The starting design is a 69-residue minibinder directed at a bacterial CAAX prenyl protease 2/Lysostaphin resistance protein A-like domain-containing protein.

Target sequence: MSNQGEPAPSLRVALAGVGAAASVWPWVFRGKRGNFWLRMTLASGALALFAVRTRPQLRRETITVKDVEAGIVSAGGLYAIFQVGDRMARRIMPAGAEEIEQIYRFRTLASRPVIAALLVGVIAPSEELFWRGLVQESCARRFGRTAGAIAAAAAYGLVHLGSGNLTLTGAASVAGGYWGGQYALHPRLGPLLVSHILWDIWIFLVQPTPGGQRLA

Starting binder: SKEEKEKKKWLIILSIAYFYFEFYFSQSAKKIEKNLGPGTKESKEQLKRLYEVYYPIKSLFIYLIKKVQ

Backbone model:
Amino acid sequence: MSNQGEPAPSLRVALAGVGAAASVWPWVFRGKRGNFWLRMTLASGALALFAVRTRPQLRRETITVKDVEAGIVSAGGLYAIFQVGDRMARRIMPAGAEEIEQIYRFRTLASRPVIAALLVGVIAPSEELFWRGLVQESCARRFGRTAGAIAAAAAYGLVHLGSGNLTLTGAASVAGGYWGGQYALHPRLGPLLVSHILWDIWIFLVQPTPGGQRLA
Amino acid sequence: SKEEKEKKKWLIILSIAYFYFEFYFSQSAKKIEKNLGPGTKESKEQLKRLYEVYYPIKSLFIYLIKKVQ
Repeated sequence: MSNQGEPAPSLRVALAGVGAAASVWPWVFRGKRGNFWLRMTLASGALALFAVRTRPQLRRETITVKDVEAGIVSAGGLYAIFQVGDRMARRIMPAGAEEIEQIYRFRTLASRPVIAALLVGVIAPSEELFWRGLVQESCARRFGRTAGAIAAAAAYGLVHLGSGNLTLTGAASVAGGYWGGQYALHPRLGPLLVSHILWDIWIFLVQPTPGGQRLA
Repeated sequence: SKEEKEKKKWLIILSIAYFYFEFYFSQSAKKIEKNLGPGTKESKEQLKRLYEVYYPIKSLFIYLIKKVQ
């Protein structure tokens, strides 16, 4: 198993974190009061703090030049997967286009620079710290790298069912499996942080999939 | 034995992933029927498209679970 010399993070504590995420995710996505970006930032930040408190070694994660290179390639790959995923969602679900439009409509709730700052500074990093750094690592220490990645991706997808948007949930499952697989092959957060940040910015703010382009 | 413990861990994990997979597609099918009306020509056509994605993935899960056993 990986990370010799570091105590294994508690799987029970990680699962408590998953339960907390599952409890708060409906409020984040479907809450009627306040701003979505505030709710998402608070929830994501709280999960990241939980992860760092449970696994303090996360504070020592770094980003090298090789991590940036791997992250760029990774982000490009996931973007390509989502070009196919957009067409698949539209083909298999009659409300797929509408659900994709609902996702992109979040862009209207804050200015683009504010959204970018929150995604780069809090939301994307927090998700990687919690879902890969804590949840997947805890699962991997117990079950092995590949099995742990599958378990964490399933948990990530299940939590997103609380969004009320099945297309979003499917998208989260694909992204979670993709980044989870990347972490399983090379358990470093650096490339994942870069990949997730770039992908979020690119697919959400810069060059949406065809379904999102109708709103841009 | 070590090998038996590894098999049990894999079976648990694949079962969890399989449960999520089944639940996700069940919810998707329910949404199709709710949106288009149960038993209509439109819903049957859309369900067929959903099942074209569902069944290959289901077969992969069955294969992986058998391979672990």

The binder's first helix lies along a largely nonpolar surface. Its K9, W10 and I13 meet the target between R142 and A151, Y20, F23 and Y24 cover a patch between G157 and S173, and S28, K31, I32 and L36 reach the target loop around M93 and P94. From the second helix, Q46, R49 and E52 gather around target R91 and I92.

Every structure and every effect on binding here is computed, with nothing measured experimentally. Each round makes one or more replacements in the incumbent, the best binder so far, and is judged against it.

Round 1. What does R49Q do in the binder's second helix?

Result: Predicted affinity decreases, and R49 stays. The arginine rests against target R91 and I92, whereas the glutamine variant cannot be placed reliably. The shorter side chain may cover too little of this surface.

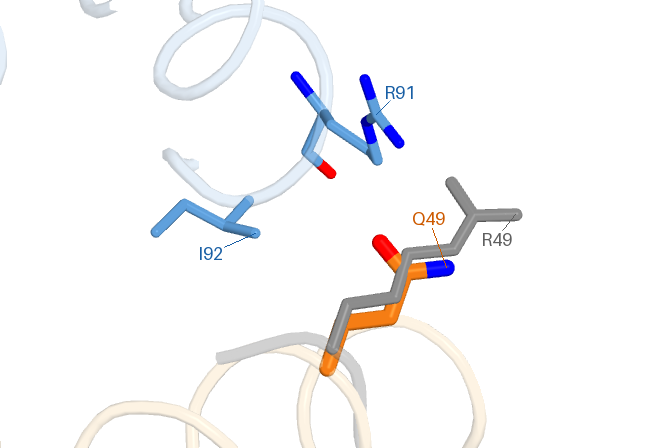
R49Q beside target R91 and I92, with the old side chain gray, the new one orange and target residues blue. Only one of the repeated predictions is pictured each time, with dashes for its possible hydrogen bonds; only those that persist from model to model count as bonds in the text.

Round 2. How does the first helix respond to I16F?

Result: Predicted affinity increases greatly, making this the incumbent. Isoleucine only grazes target A154, while phenylalanine lies across A151, A154, A155 and L158. Binder Y20 also gains contact with target A154, and binder V53 with target I92. The small alanines probably leave a hollow that the ring fills.

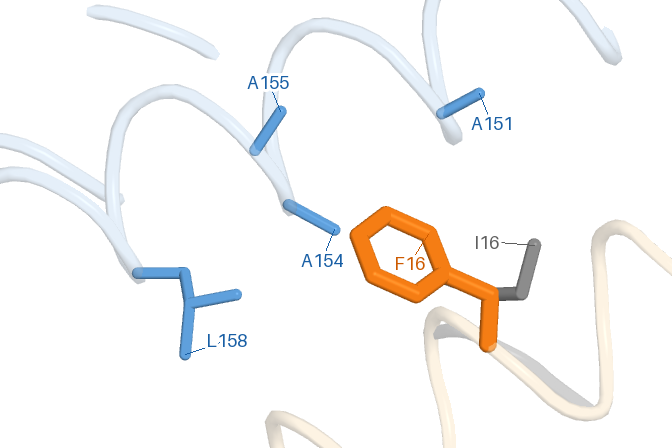
I16F with target A151, A154, A155 and L158.

Round 3. What follows when Q46E turns an amide into an acid?

Result: The predicted loss is large, so Q46 remains. Glutamine touches target P94 in the incumbent, and in the starting design it also hydrogen-bonds to the backbone of R91 and I92. The glutamate variant has no dependable placement, perhaps because a carboxylate cannot donate hydrogen bonds to backbone carbonyls.

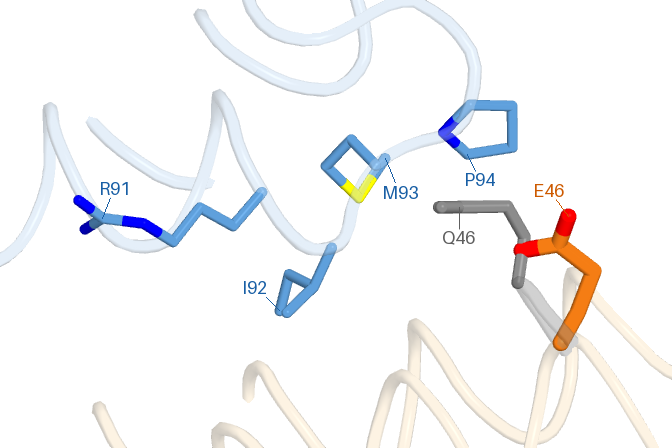
Q46E with target R91, I92, M93 and P94.

Round 4. What comes of combining K9D/S28M?

Result: The modelled interface improves, and both replacements carry forward. Binder D9 trades lysine's hydrogen bond to the backbone of target R142 for a salt bridge with that residue, still touching F143. Binder M28 reaches target I92 and L166 as well as M93, serine's only partner. Charge pairing, broader nonpolar packing or both could be responsible.

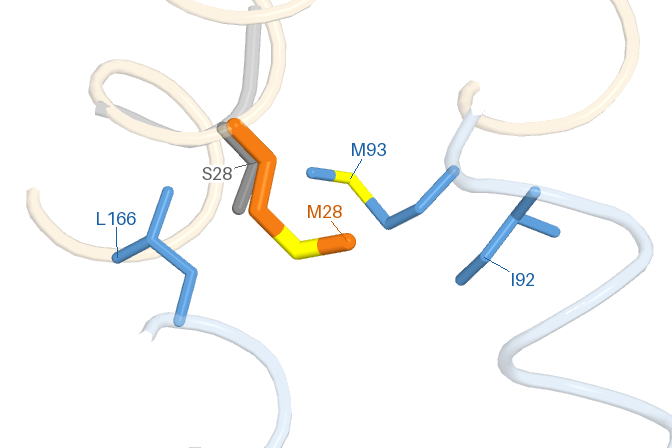
S28M with target I92, M93 and L166.

Round 5. Where does W10Y/L36V leave the design?

Result: The pair is predicted to be neutral and is not adopted. Tyrosine meets target T146, A147 and I150 as tryptophan does. Valine gives up leucine's contact with target P94, and binder Q46 loses its backbone hydrogen bonds to target R91 and I92. These contacts may be dispensable, or their loss may be offset.

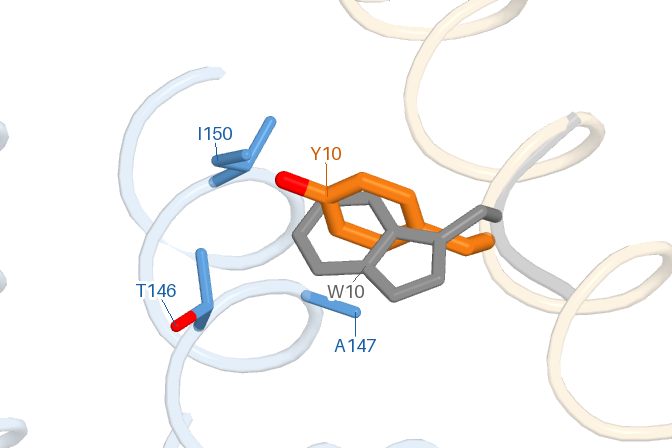
W10Y with target T146, A147 and I150.

Round 6. How does Y20L/K31I, bringing in two aliphatic side chains, fare?

Result: Predicted affinity is much lower, and the incumbent stands. Binder Y20 lies against target A154, G157, L158 and L161 and hydrogen-bonds to S173, while binder K31 touches target M93 and L166 and forms a salt bridge with E99. The variant finds no convincing binding position. Neither new side chain can make those polar interactions, but the individual effects cannot be separated.

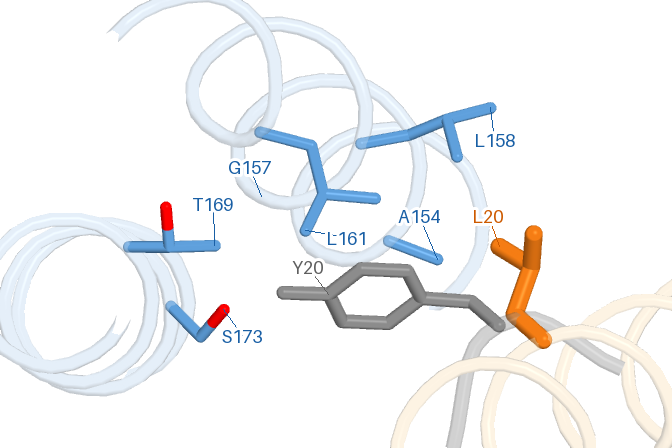
Y20L, overlaid on the earlier design's pose, with target A154, G157, L158, L161, T169 and S173.

Round 7. What happens when A17L enlarges a small side chain?

Result: The modelled interface deteriorates sharply, so alanine is kept. It just brushes target I150 and A154. Leucine packs against I150, but binder I13, F16 and Y20 lose contact with target A151, A155 and L161, respectively. The added bulk seems to prop the helix away from the target.

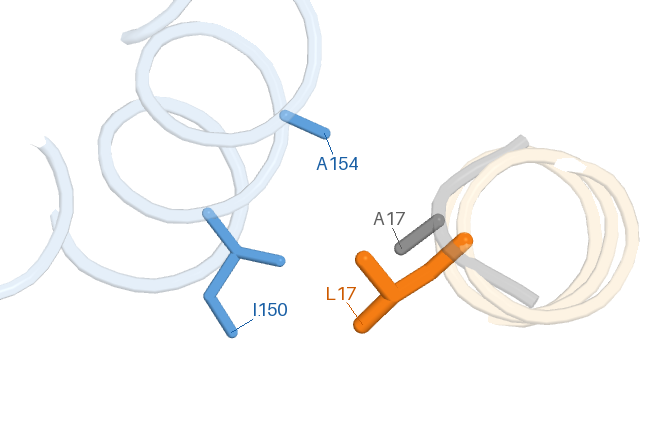
A17L with target I150 and A154.

Round 8. What is the effect of F16I/Y24L?

Result: It is predicted to be strongly deleterious, and both rings stay. Binder F16 covers target A154, A155 and L158, while binder Y24 contacts target L166, T169 and G170 and hydrogen-bonds to the L166 backbone. The variant's position on the target is uncertain. Undoing round 2 probably contributes, though the share due to Y24L is unknown.

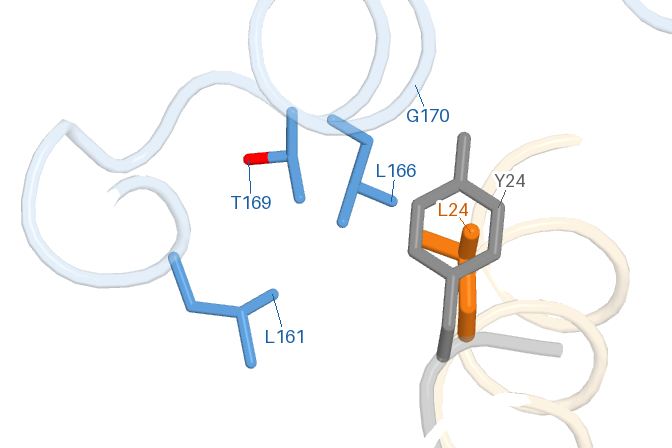
Y24L with target L161, L166, T169 and G170.

Round 9. What does removing a single carbon with I13V do?

Result: Predicted affinity is higher, and V13 joins the incumbent. Valine keeps isoleucine's target partners, F143, A147, I150 and A151. Binder I12 now reaches target F143, while binder I32 leaves target M93. The smaller branched side chain may let this end of the helix settle more comfortably.

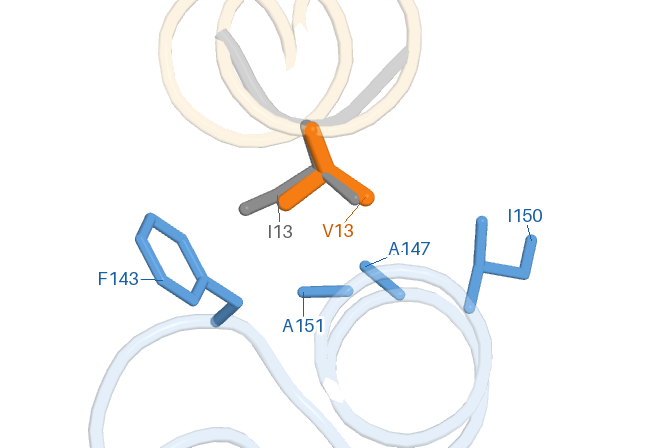
I13V with target F143, A147, I150 and A151.

Round 10. How does R49Y, an aromatic replacement, compare?

Result: Predicted affinity is essentially unchanged, so arginine is retained. Here it touches target R91 and hydrogen-bonds to its backbone, whereas tyrosine rests on R91 and I92. Target I92 loses its contact with binder M28 and its hydrogen bond with binder Q46. Together with round 1, this suggests that size matters more than charge at position 49.

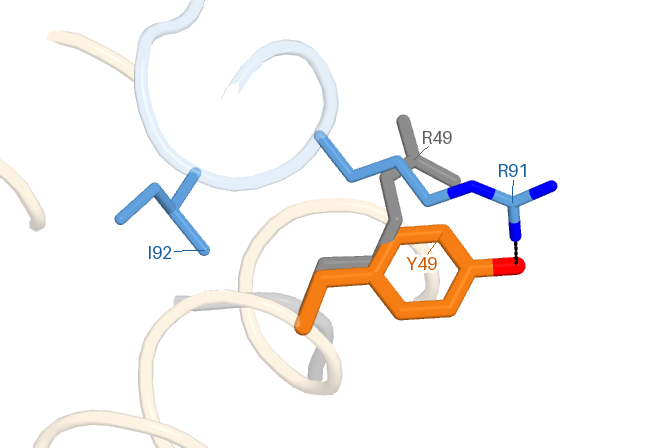
R49Y with target R91 and I92.

Round 11. What about L50D in the second helix?

Result: Predicted affinity decreases steeply, and L50 stays. Leucine sits against target I92, while the aspartate variant yields no trustworthy arrangement. Burying a charge beside that nonpolar side chain is probably costly, and aspartate may also destabilize the binder's helix.

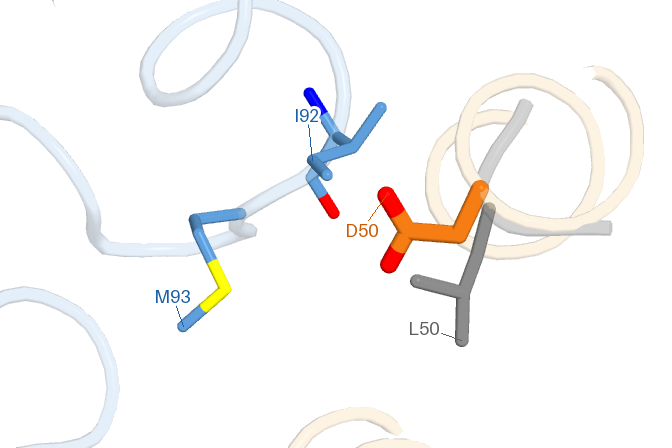
L50D, overlaid on the earlier design's pose, with target I92 and M93.

Round 12. How does the pairing Y24L/K31R turn out?

Result: The modelled interface is about as good as before, and the incumbent holds. Binder L24 keeps only target T169, giving up G170 and L166, backbone hydrogen bond included. Binder R31 preserves lysine's interactions with target E99 and L166, adding contact with M93 and a hydrogen bond to the G164 backbone. Elsewhere, binder Y20 gains a backbone hydrogen bond to target G157, while binder M28 and R49 shed contacts. Arginine may be compensating for the missing ring, but neither replacement is tested alone.

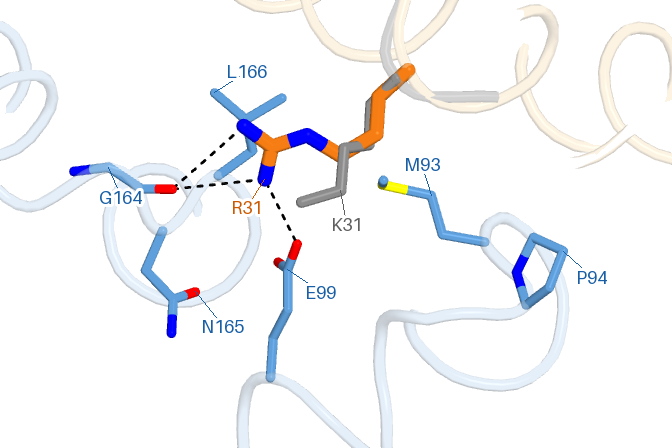
K31R with target M93, P94, E99, G164, N165 and L166.

Round 13. What does N35V do late in the first helix?

Result: It brings a predicted gain and is carried forward. Asparagine only skims target P94 and A95, whereas valine packs against P94. A compact nonpolar side chain plausibly suits the proline ring better than an amide does.

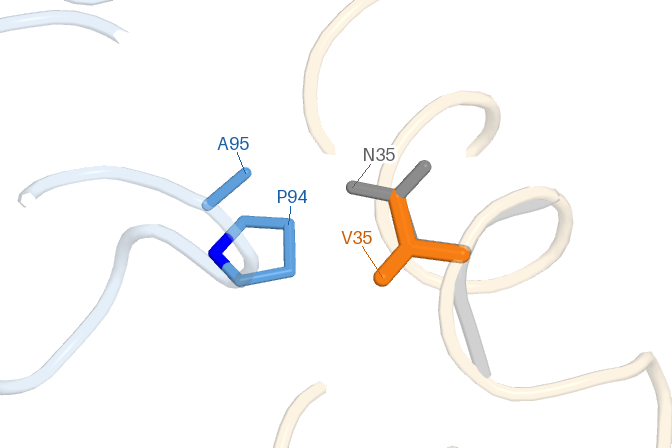
N35V with target P94 and A95.

Round 14. What if K31Y exchanges a charge for a ring?

Result: The replacement is predicted to be neutral, leaving K31 in place. Tyrosine loses the salt bridge but still touches target E99 and L166, and adds M93, P94 and A97. Wider packing appears to balance the lost charge pair.

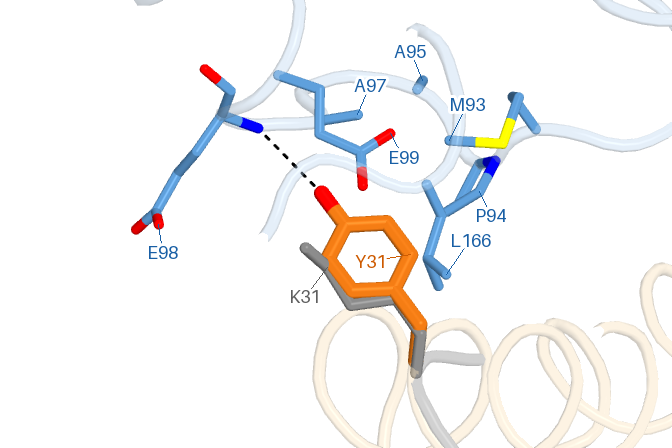
K31Y with target residues including M93, P94, A97, E99 and L166.

Round 15. How does a swap of isomers, I32L, play out?

Result: Predicted affinity is lower, so isoleucine remains. Both side chains touch target P94, and the contacts do not explain the difference.

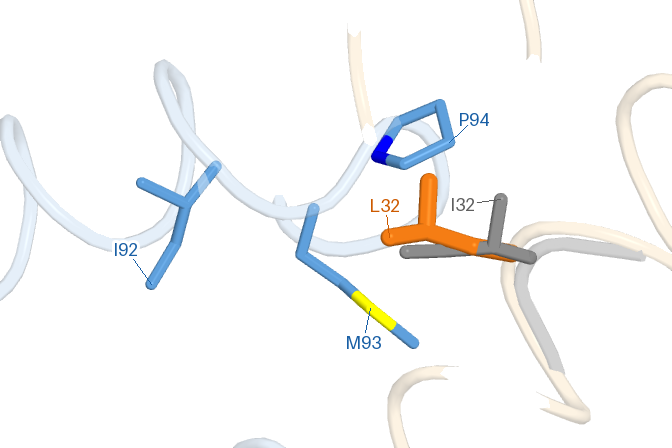
I32L with target I92, M93 and P94.

Round 16. What follows from F16N?

Result: There is a large predicted loss, and F16 is kept. The ring spans target A151, A154, A155 and L158, while asparagine makes no lasting contact. Binder I12 also parts from target F143. As in round 2, this patch seems to call for a broad hydrophobic side chain.

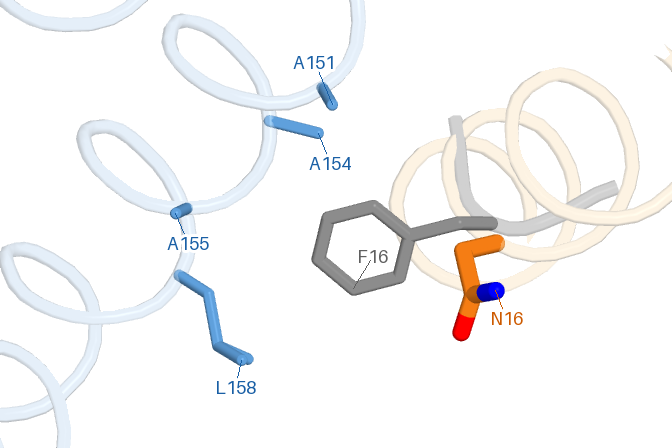
F16N with target A151, A154, A155 and L158.

Round 17. How does the design take V13L?

Result: The modelled interface deteriorates markedly, and valine stays. Leucine holds target F143 and A147 but loses I150 and A151. Binder I12 and F16 lose target F143 and A151, respectively, although binder K5 is no longer near the like charge of target R142. Valine and isoleucine both branch next to the backbone, a shape that may fit here better than leucine's.

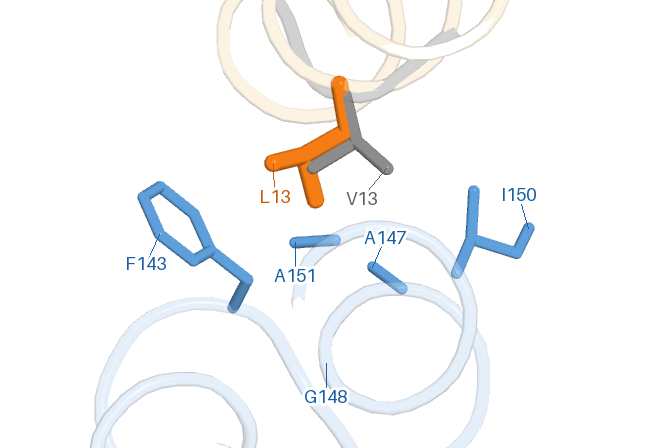
V13L with target F143, A147, G148, I150 and A151.

The best design overall is the incumbent from round 13, carrying K9D/I13V/I16F/S28M/N35V. Its predicted affinity is far higher than the starting design's, and its interface is modelled with confidence.

Final binder: SKEEKEKKDWLIVLSFAYFYFEFYFSQMAKKIEKVLGPGTKESKEQLKRLYEVYYPIKSLFIYLIKKVQ

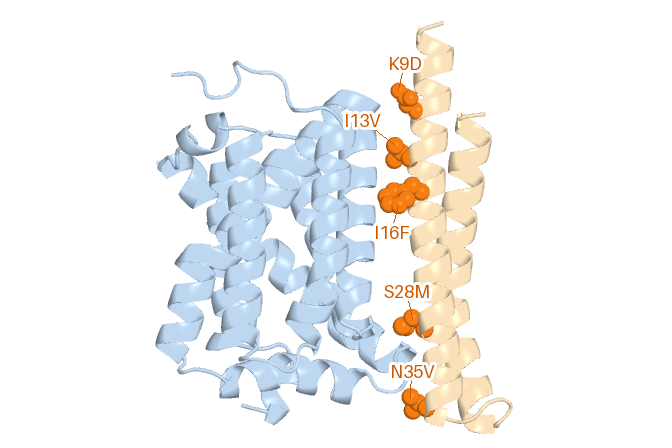
The whole final complex, with the target pale blue, the binder pale orange and side chains that differ from the start as orange spheres.

Against this target, the predictions favor a long helix whose nonpolar face closely matches the surface. The clearest preference is phenylalanine at binder position 16, over target A151, A154, A155 and L158, flanked by a compact valine at 13 and a small alanine at 17. Target P94 is best served by binder I32 and V35. Near target R91 and I92, the binder does best with a neutral amide at 46, a large side chain such as arginine or tyrosine at 49, and nonpolar leucine at 50.

Binder D9, opposite target R142, and M28, among target I92, M93 and L166, are favored as a pair. The binder's tyrosines at 20 and 24 supply both packing and hydrogen bonds, though neither is tested alone, and position 31 accepts lysine or tyrosine. The predictions argue against leucine at 13, 17 or 32, smaller or polar side chains at 16, glutamine at 49, and negative charge at 46 or 50.